Engineer: The binder covers a strand and an adjoining loop on bacterial ribosomal protein bL17, a surface rich in arginine and lysine.

The target sequence is: MRHSNSKRKFGRVKNQRRALMSSLALSLIVRGKIKTSEPKAKELRPFIEKLITNAKKGNPATRRLIISKLSNRSPEVKKLFEVIAPKYKDRNGGYTRLLKLGARKSDGAKMAVIEFV

The starting minibinder, 85 residues long, is: DSVELRINVDGDKLYLEIDMESKVFEQTLKYTINIKGLSDEEIIEKVKKKIREVIESLEEYIKNLNEEQRKHVERLIELLKKLLQ

A model of the two together, with the target as the first chain:
């Protein structure tokens, strides 16, 4: 007997996490640094860095992928290609850094700043 | 507080990863260096040049940090400088 309910639940969690990552990535692109929970920042890092690496390639297939990953937000995609990615043409990775801020007093959530370097 | 240097050579390319982690800071840097025709001494100097660039970047960054954060990142800078020796 298969647990098809588990597969559906996992698929829905994956989609919600992708929407969260897209939203956080858009905020990071606009602001250059954002404050969020440490777990979210650690998950965002590989996501945004892969987008930057793909943006550096500049071919049409990678452009379409990035547009899709960023929810068709043309201004943020343009900034990624024209402002952010060119800063890192001489590097193969490590475009962000994470500054750990410790627990927030209100609820104890571990907070961090993620920013472009 | 730790600095980890990972080097992998594949053909004419050297892949350099510099992984820095502390209580308050994380950054991982990845480089590909073309080593075709280079002597061992030339390869080592190219790796050291990348490490110097990281140190310079961190020295600028610490100007934006509070005292506790700065102390931890300065320790990472110290560890990086030991790799140049």
């Amino acid at each position: 007997m298969r647990h098809s309910n588990s597969k559906r639940k996992f698929g829905r969690v994956k989609n919600q996490r992708r929407a969260l990552m897209s939203s956080l990535a858009l905020s990071l692109i606009v602001r250059g640094k954002i404050k969020t929970s440490e777990p979210k920042a650690k998950e965002l890092r590989p996501f945004i860095e892969k987008l930057i690496t793909n943006a550096k390639k500049g071919n049409p297939a990678t452009r379409r992928l990035i547009i899709s990953k960023l929810s068709n937000r043309s201004p943020e995609v343009k900034k990624l290609f024209e402002v952010i990615a060119p800063k890192y043409k001489d590097r193969n990775g490590g475009y962000t850094r994470l500054l750990k801020l410790g627990a927030r007093k209100s609820d104890g959530a571990k907070m961090a700043v993620i920013e472009f370097v | 507080d730790s600095v980890e240097l990972r080097i992998n050579v594949d053909g004419d390319k050297l892949y350099l990863e510099i992984d820095m982690e502390s209580k308050v800071f994380e950054q991982t840097l990845k480089y590909t260096i073309n080593i075709k025709g280079l002597s061992d001494e030339e390869i080592i100097e190219k790796v050291k040049k990348k490490i110097r660039e990281v140190i310079e970047s961190l020295e600028e960054y610490i100007k934006n940090l509070n005292e506790e954060q700065r102390k931890h990142v300065e320790r990472l800078i110290e560890l990086l400088k030991k790799l140049l020796q």

How do they meet?

Analyst: Every structure and outcome here is predicted, and none comes from measurement. The binder's third strand pairs with the target backbone at N92, G93, G94 and L98. From that strand, E26 forms salt bridges with target K42, R45 and K100. Binder F25, Q27 and Y61 lie against target R97, while binder L65 and Q69 cover target L99.

Engineer: Does the first step, S57D/N64R, make the binder stick better?

Analyst: Yes, predicted binding improves. Both positions are in the first helix and previously made little contact. Now D57 forms a salt bridge with target R97, and R64 with target E115, despite the nearby positive charges of target K33 and R97. Charge pairing probably helps, though neither substitution is isolated. This becomes the incumbent, the design that further steps build on.

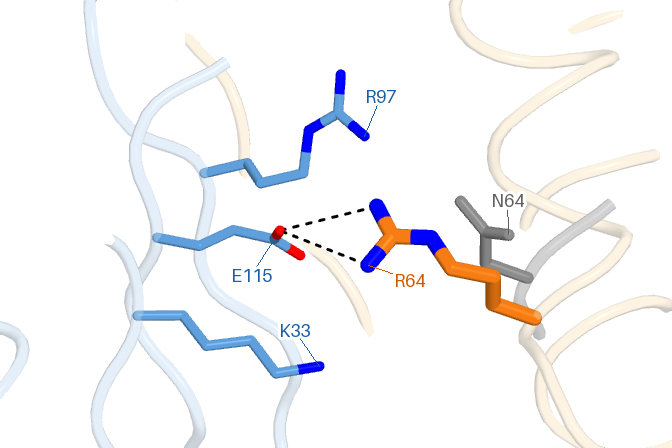
N64R beside target K33, R97 and E115, with the old side chain gray, the new one orange and target residues blue. Dashes in these pictures mark polar contacts in a single prediction; some don't hold up in repeat predictions, and the text doesn't count them.

Engineer: What is E26V/R64A likely to do to binding?

Analyst: Likely diminish it. Valine keeps the backbone hydrogen bond to target L98 but cannot form the glutamate's salt bridges, and alanine gives up target E115. Either loss could be responsible.

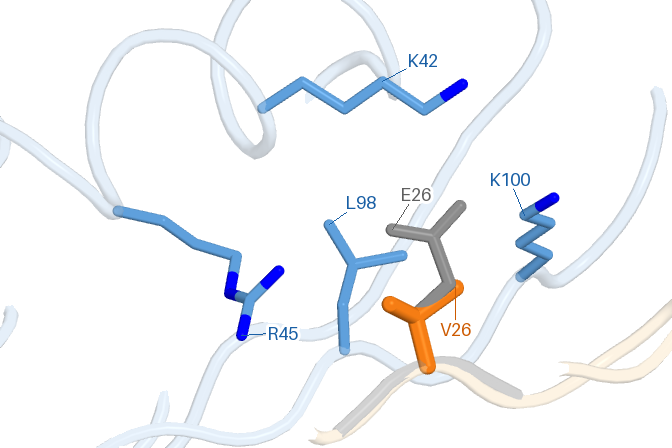
E26V with target K42, R45, L98 and K100.

Engineer: Gain, loss or no change from T28S/R64H?

Analyst: No real change is predicted, so the incumbent stays. In the third strand, threonine and serine alike only graze target G93 and G94 here. Histidine loses the bridge to target E115, while binder Y61 settles against that residue, possibly compensating.

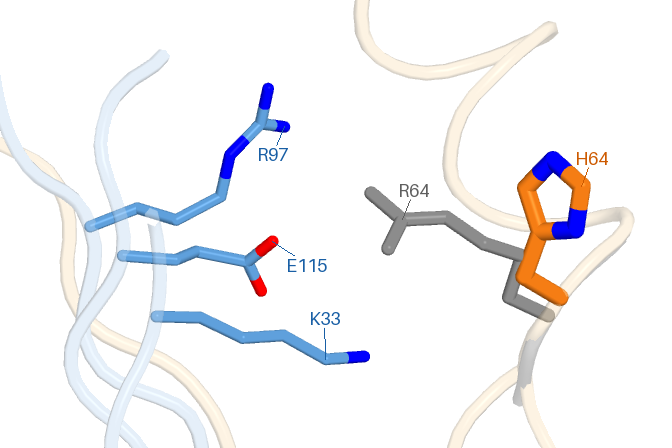
R64H with target K33, R97 and E115.

Engineer: Does S22D/L65F make a better or a worse binder?

Analyst: A worse one, as modelled. Both loop positions keep their contacts, D22 with target K100 and F65 with target L99. Binder Q27 gains a hydrogen bond to target R97, but binder Q69 comes away from target L99, perhaps displaced by the larger ring.

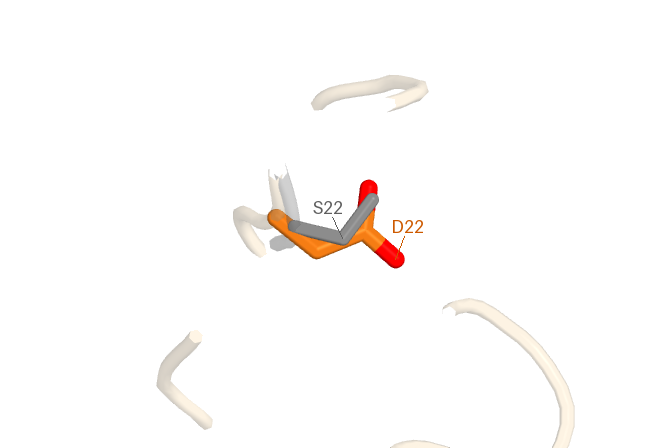
S22D, with no target residue close enough to be drawn.

Engineer: Does V24I/D57T improve the hold on the target?

Analyst: No, predicted binding gets worse. In the loop before the third strand, I24 keeps its backbone pairing with target K100, but neighbouring S22 loses its hydrogen bond there. Neutral T57 also gives up the salt bridge to target R97, so either substitution may contribute.

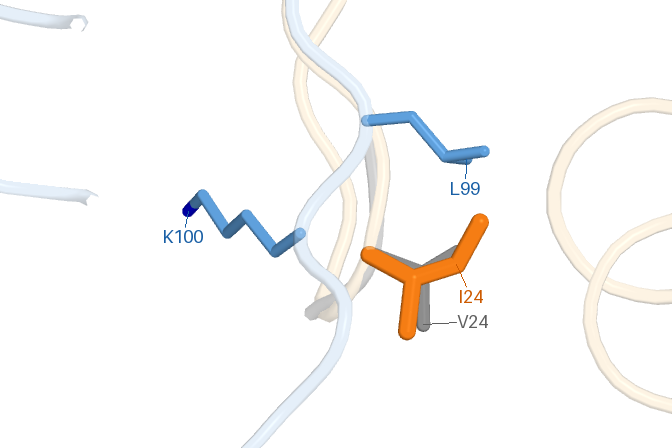
V24I with target L99 and K100.

Engineer: What should I expect from Q27R/L65H?

Analyst: Much weaker predicted binding. Q27 lay against target R97 and L65 against target L99, but the variant cannot be placed reliably, so its contacts are unknown. A positive charge beside arginine and a polar group beside leucine are both plausible liabilities.

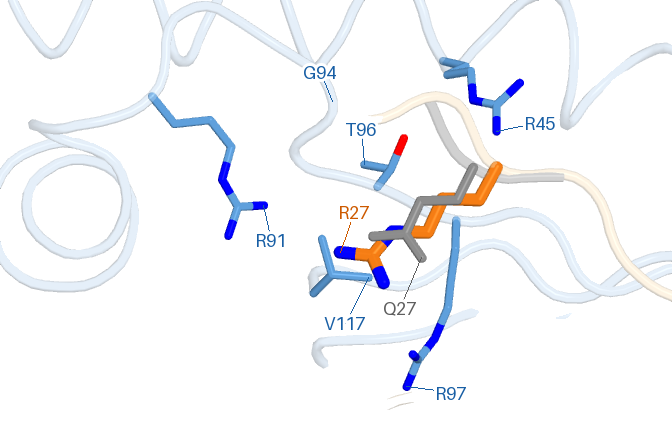
Q27R with target R45, R91, G94, T96, R97 and V117.

Engineer: Is T32I/E68Y a gain, a loss or neither?

Analyst: A predicted gain, and both substitutions join the incumbent. In the third strand, I32 keeps the backbone hydrogen bond with target N92 and trades threonine's side-chain bond for packing, which may suit that spot better. Position 68, in the second helix, has no lasting target contact before or after, though an indirect contribution remains possible.

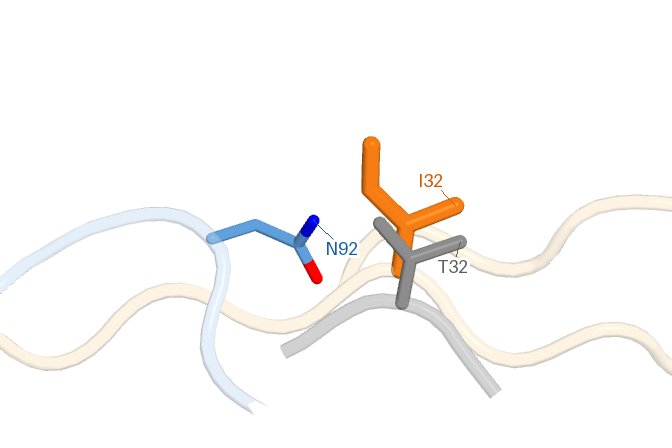
T32I with target N92.

Engineer: Is the binder better or worse with Q27R/L65T?

Analyst: Far worse in the prediction. Again no trustworthy arrangement emerges to replace the packing on target R97 and L99. The recurring arginine is suspect, but both steps that introduce it also remove binder L65.

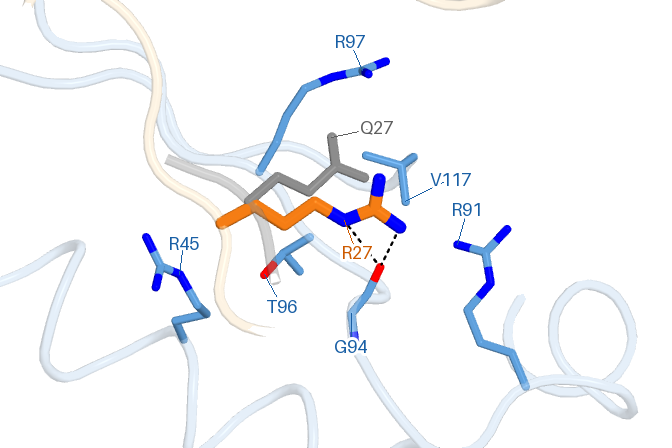
Q27R amid target R45, R91, G94, T96, R97 and V117.

Engineer: Does E26W/K30W make it bind more tightly?

Analyst: No, computed binding is far worse. E26 engaged the target's basic cluster, and K30, further along the strand, paired with the backbone of target N92 and G93. The new placement is too uncertain to read, but lost charge and added bulk could both disturb the strand pairing.

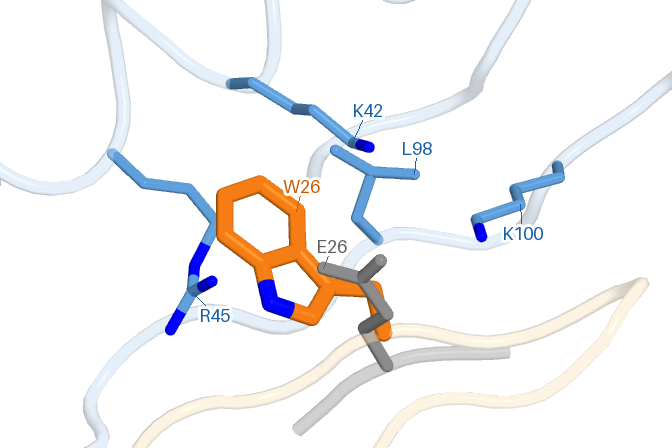
E26W with target K42, R45, L98 and K100.

Engineer: What is the likely effect of K30E/L65M?

Analyst: A large drop in predicted binding. E30 keeps its backbone bond to target N92 but loses the one to G93, and methionine only brushes target L99. Weaker strand pairing and looser hydrophobic packing may both matter.

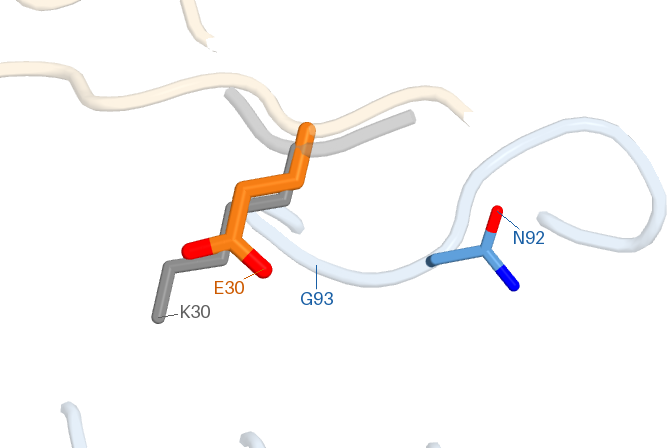
K30E with target N92 and G93.

Engineer: Gain, loss or no change from E21N/F25Y?

Analyst: A large predicted gain, making this the incumbent. In the second strand, N21 replaces a salt bridge to target K100 with a hydrogen bond. Y25 keeps a ring against target R97 and adds a hydrogen bond to it. Binder Q27 shifts from target R97 to bond with the backbone of target G94, and binder Y61 loses its bond to target E115. Tyrosine plausibly suits arginine by offering both a flat face and a hydroxyl, but the credit belongs to the pair.

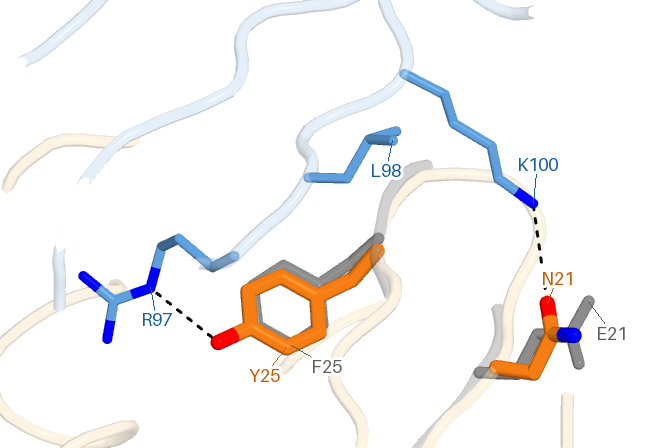
F25Y and E21N with target R97, L98 and K100.

Engineer: Does Q27N/Y61R give a better or a worse binder?

Analyst: A worse one, by prediction. N27 keeps the bond to target G94 and adds one to target R45, while R61, in the first helix, bridges to target E115. However, R61 also brings positive charge near target K33 and R97, and binder Y25 loses its hydrogen bond to R97. Those costs may outweigh the added contacts.

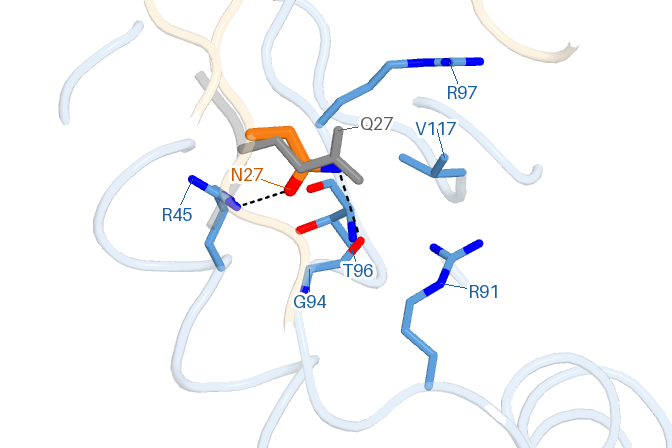
Q27N with target R45, R91, G94, T96, R97 and V117.

Engineer: Does E4I/R70K help it stick?

Analyst: No, predicted binding stays roughly where it was. These positions, in the first strand and second helix, make no stable contact with the target in either form. Neither substitution is kept.

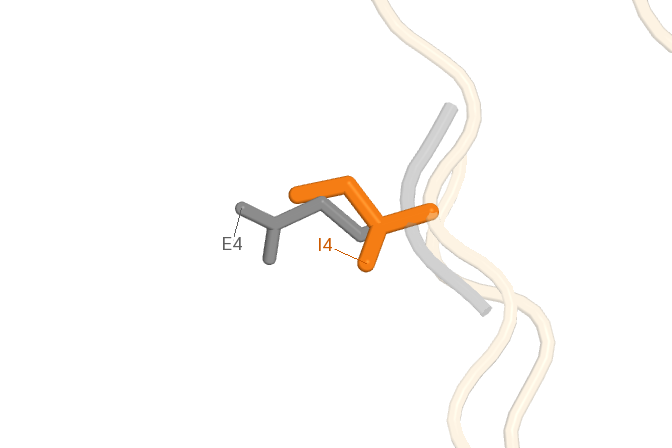
E4I, with no target residue near enough to be drawn.

Engineer: What is D10E/L29A likely to do?

Analyst: Likely nothing, and the incumbent stands. Position 10, in the first strand, stays off the interface. In the third strand, alanine gives up most of leucine's packing against target R91 and G94, which suggests that this packing contributes little.

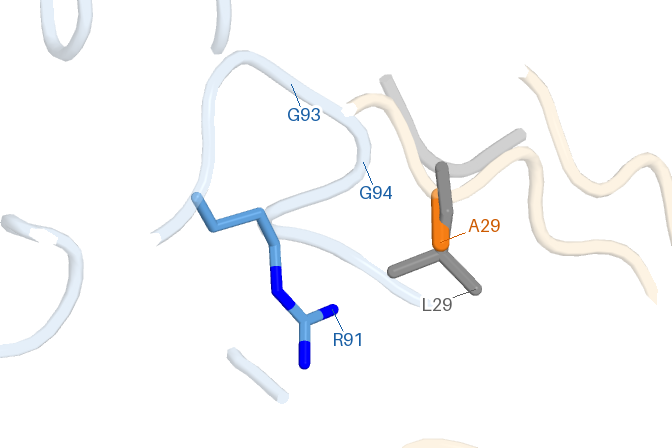
L29A with target R91, G93 and G94.

Engineer: Is S22P/K30R a gain, a loss or no change?

Analyst: A large predicted loss. R30 preserves the backbone pairing with target N92 and G93 but loses lysine's packing there. P22 loses the hydrogen bond to target K100. Proline restricts the backbone and has no amide hydrogen, so it may distort this loop, though its effect is not isolated.

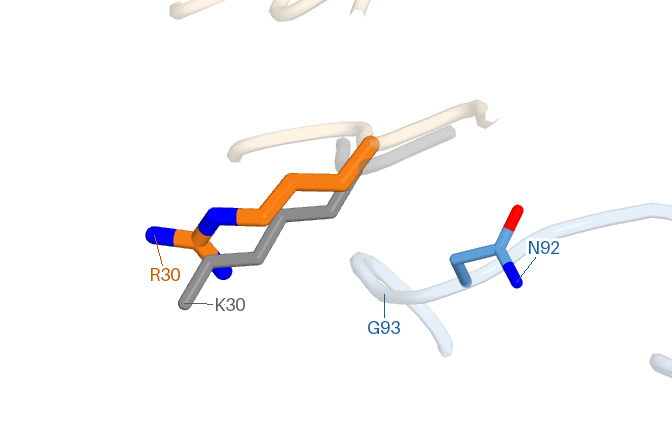
K30R with target N92 and G93.

Engineer: Better or worse with K13L/Y61F?

Analyst: Neither; modelled binding stays comparable. Position 13, in the second strand, does not engage the target either way. F61 still rests on target R97 and also reaches target L99, so the tyrosine hydroxyl seems dispensable here. The incumbent is unchanged.

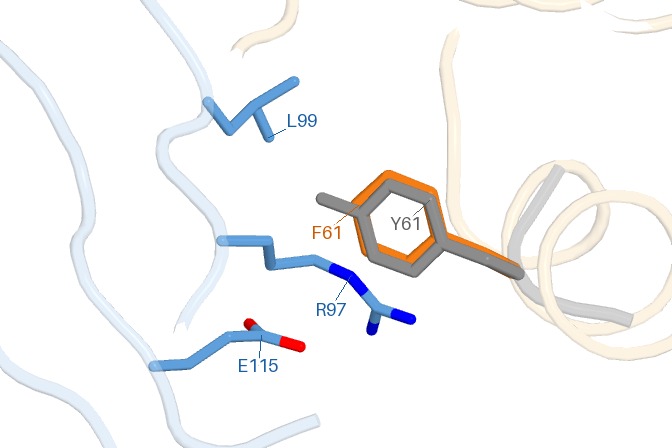
Y61F with target R97, L99 and E115.

Engineer: Does K46L/Y61F strengthen binding?

Analyst: No, it is expected to stay about level, and the pair is not kept. Position 46, in the first helix, remains out of steady contact, and F61 again meets target R97 and L99. That supports the idea that either ring serves.

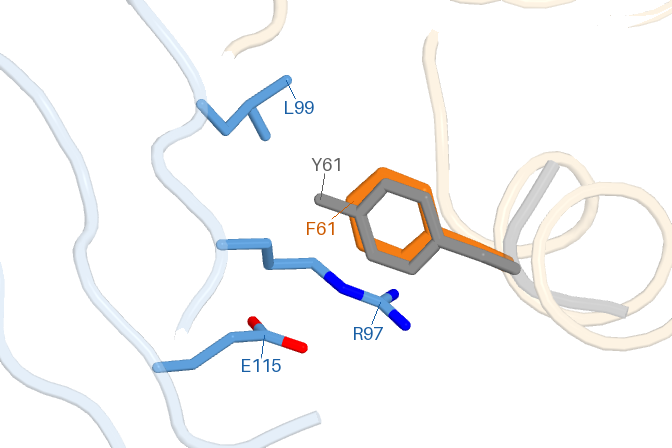
Y61F beside target R97, L99 and E115.

Engineer: What is L29Y/R64F likely to do to binding?

Analyst: Likely diminish it greatly. Y29 keeps contact with target R91 but leaves target G94, and F64 loses the bridge to target E115. Earlier steps shed similar contacts with A29 or H64 at no clear cost, so those losses alone do not explain this. The bulkier rings may fit poorly.

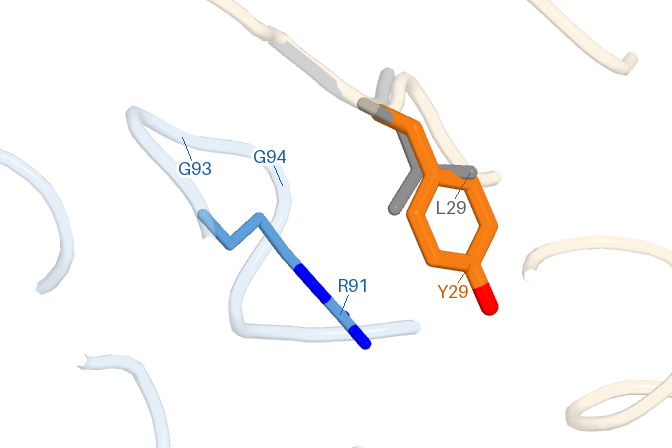
L29Y with target R91, G93 and G94.

Engineer: Which design comes out best overall?

Analyst: The one carrying E21N/F25Y/T32I/S57D/N64R/E68Y. It is predicted to bind far better than the start, with a confidently modelled interface.

Its sequence is: DSVELRINVDGDKLYLEIDMNSKVYEQTLKYIINIKGLSDEEIIEKVKKKIREVIEDLEEYIKRLNEYQRKHVERLIELLKKLLQ

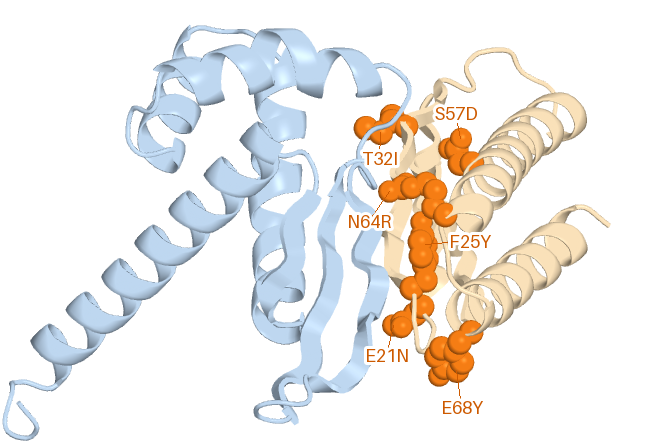
The final complex, with the target pale blue, the binder pale orange and side chains that differ from the start as orange spheres.

Engineer: What does this target want from a binder?

Analyst: The predictions favor backbone pairing from binder positions 24 to 32 along target K100 to N92, supported by side chains that complement a basic surface. That means glutamate at 26 for target K42, R45 and K100, and aspartate at 57, which bridges to target R91 in the final design. They favor aromatic rings against target R97: tyrosine at 25, alongside asparagine at 21, and tyrosine or phenylalanine at 61. Leucine at 65 suits target L99, and isoleucine at 32, introduced with tyrosine at 68, suits target N92. Arginine at 64 reaches target E115, though histidine appears tolerable.

They also favor keeping binder S22, Q27 and K30. Since every substitution comes paired, the things to avoid are inferences: removing the acids at 26 or 57, adding positive charge at 27 or 61, replacing L65, putting proline at 22, and crowding positions 26, 29 or 30 with large rings.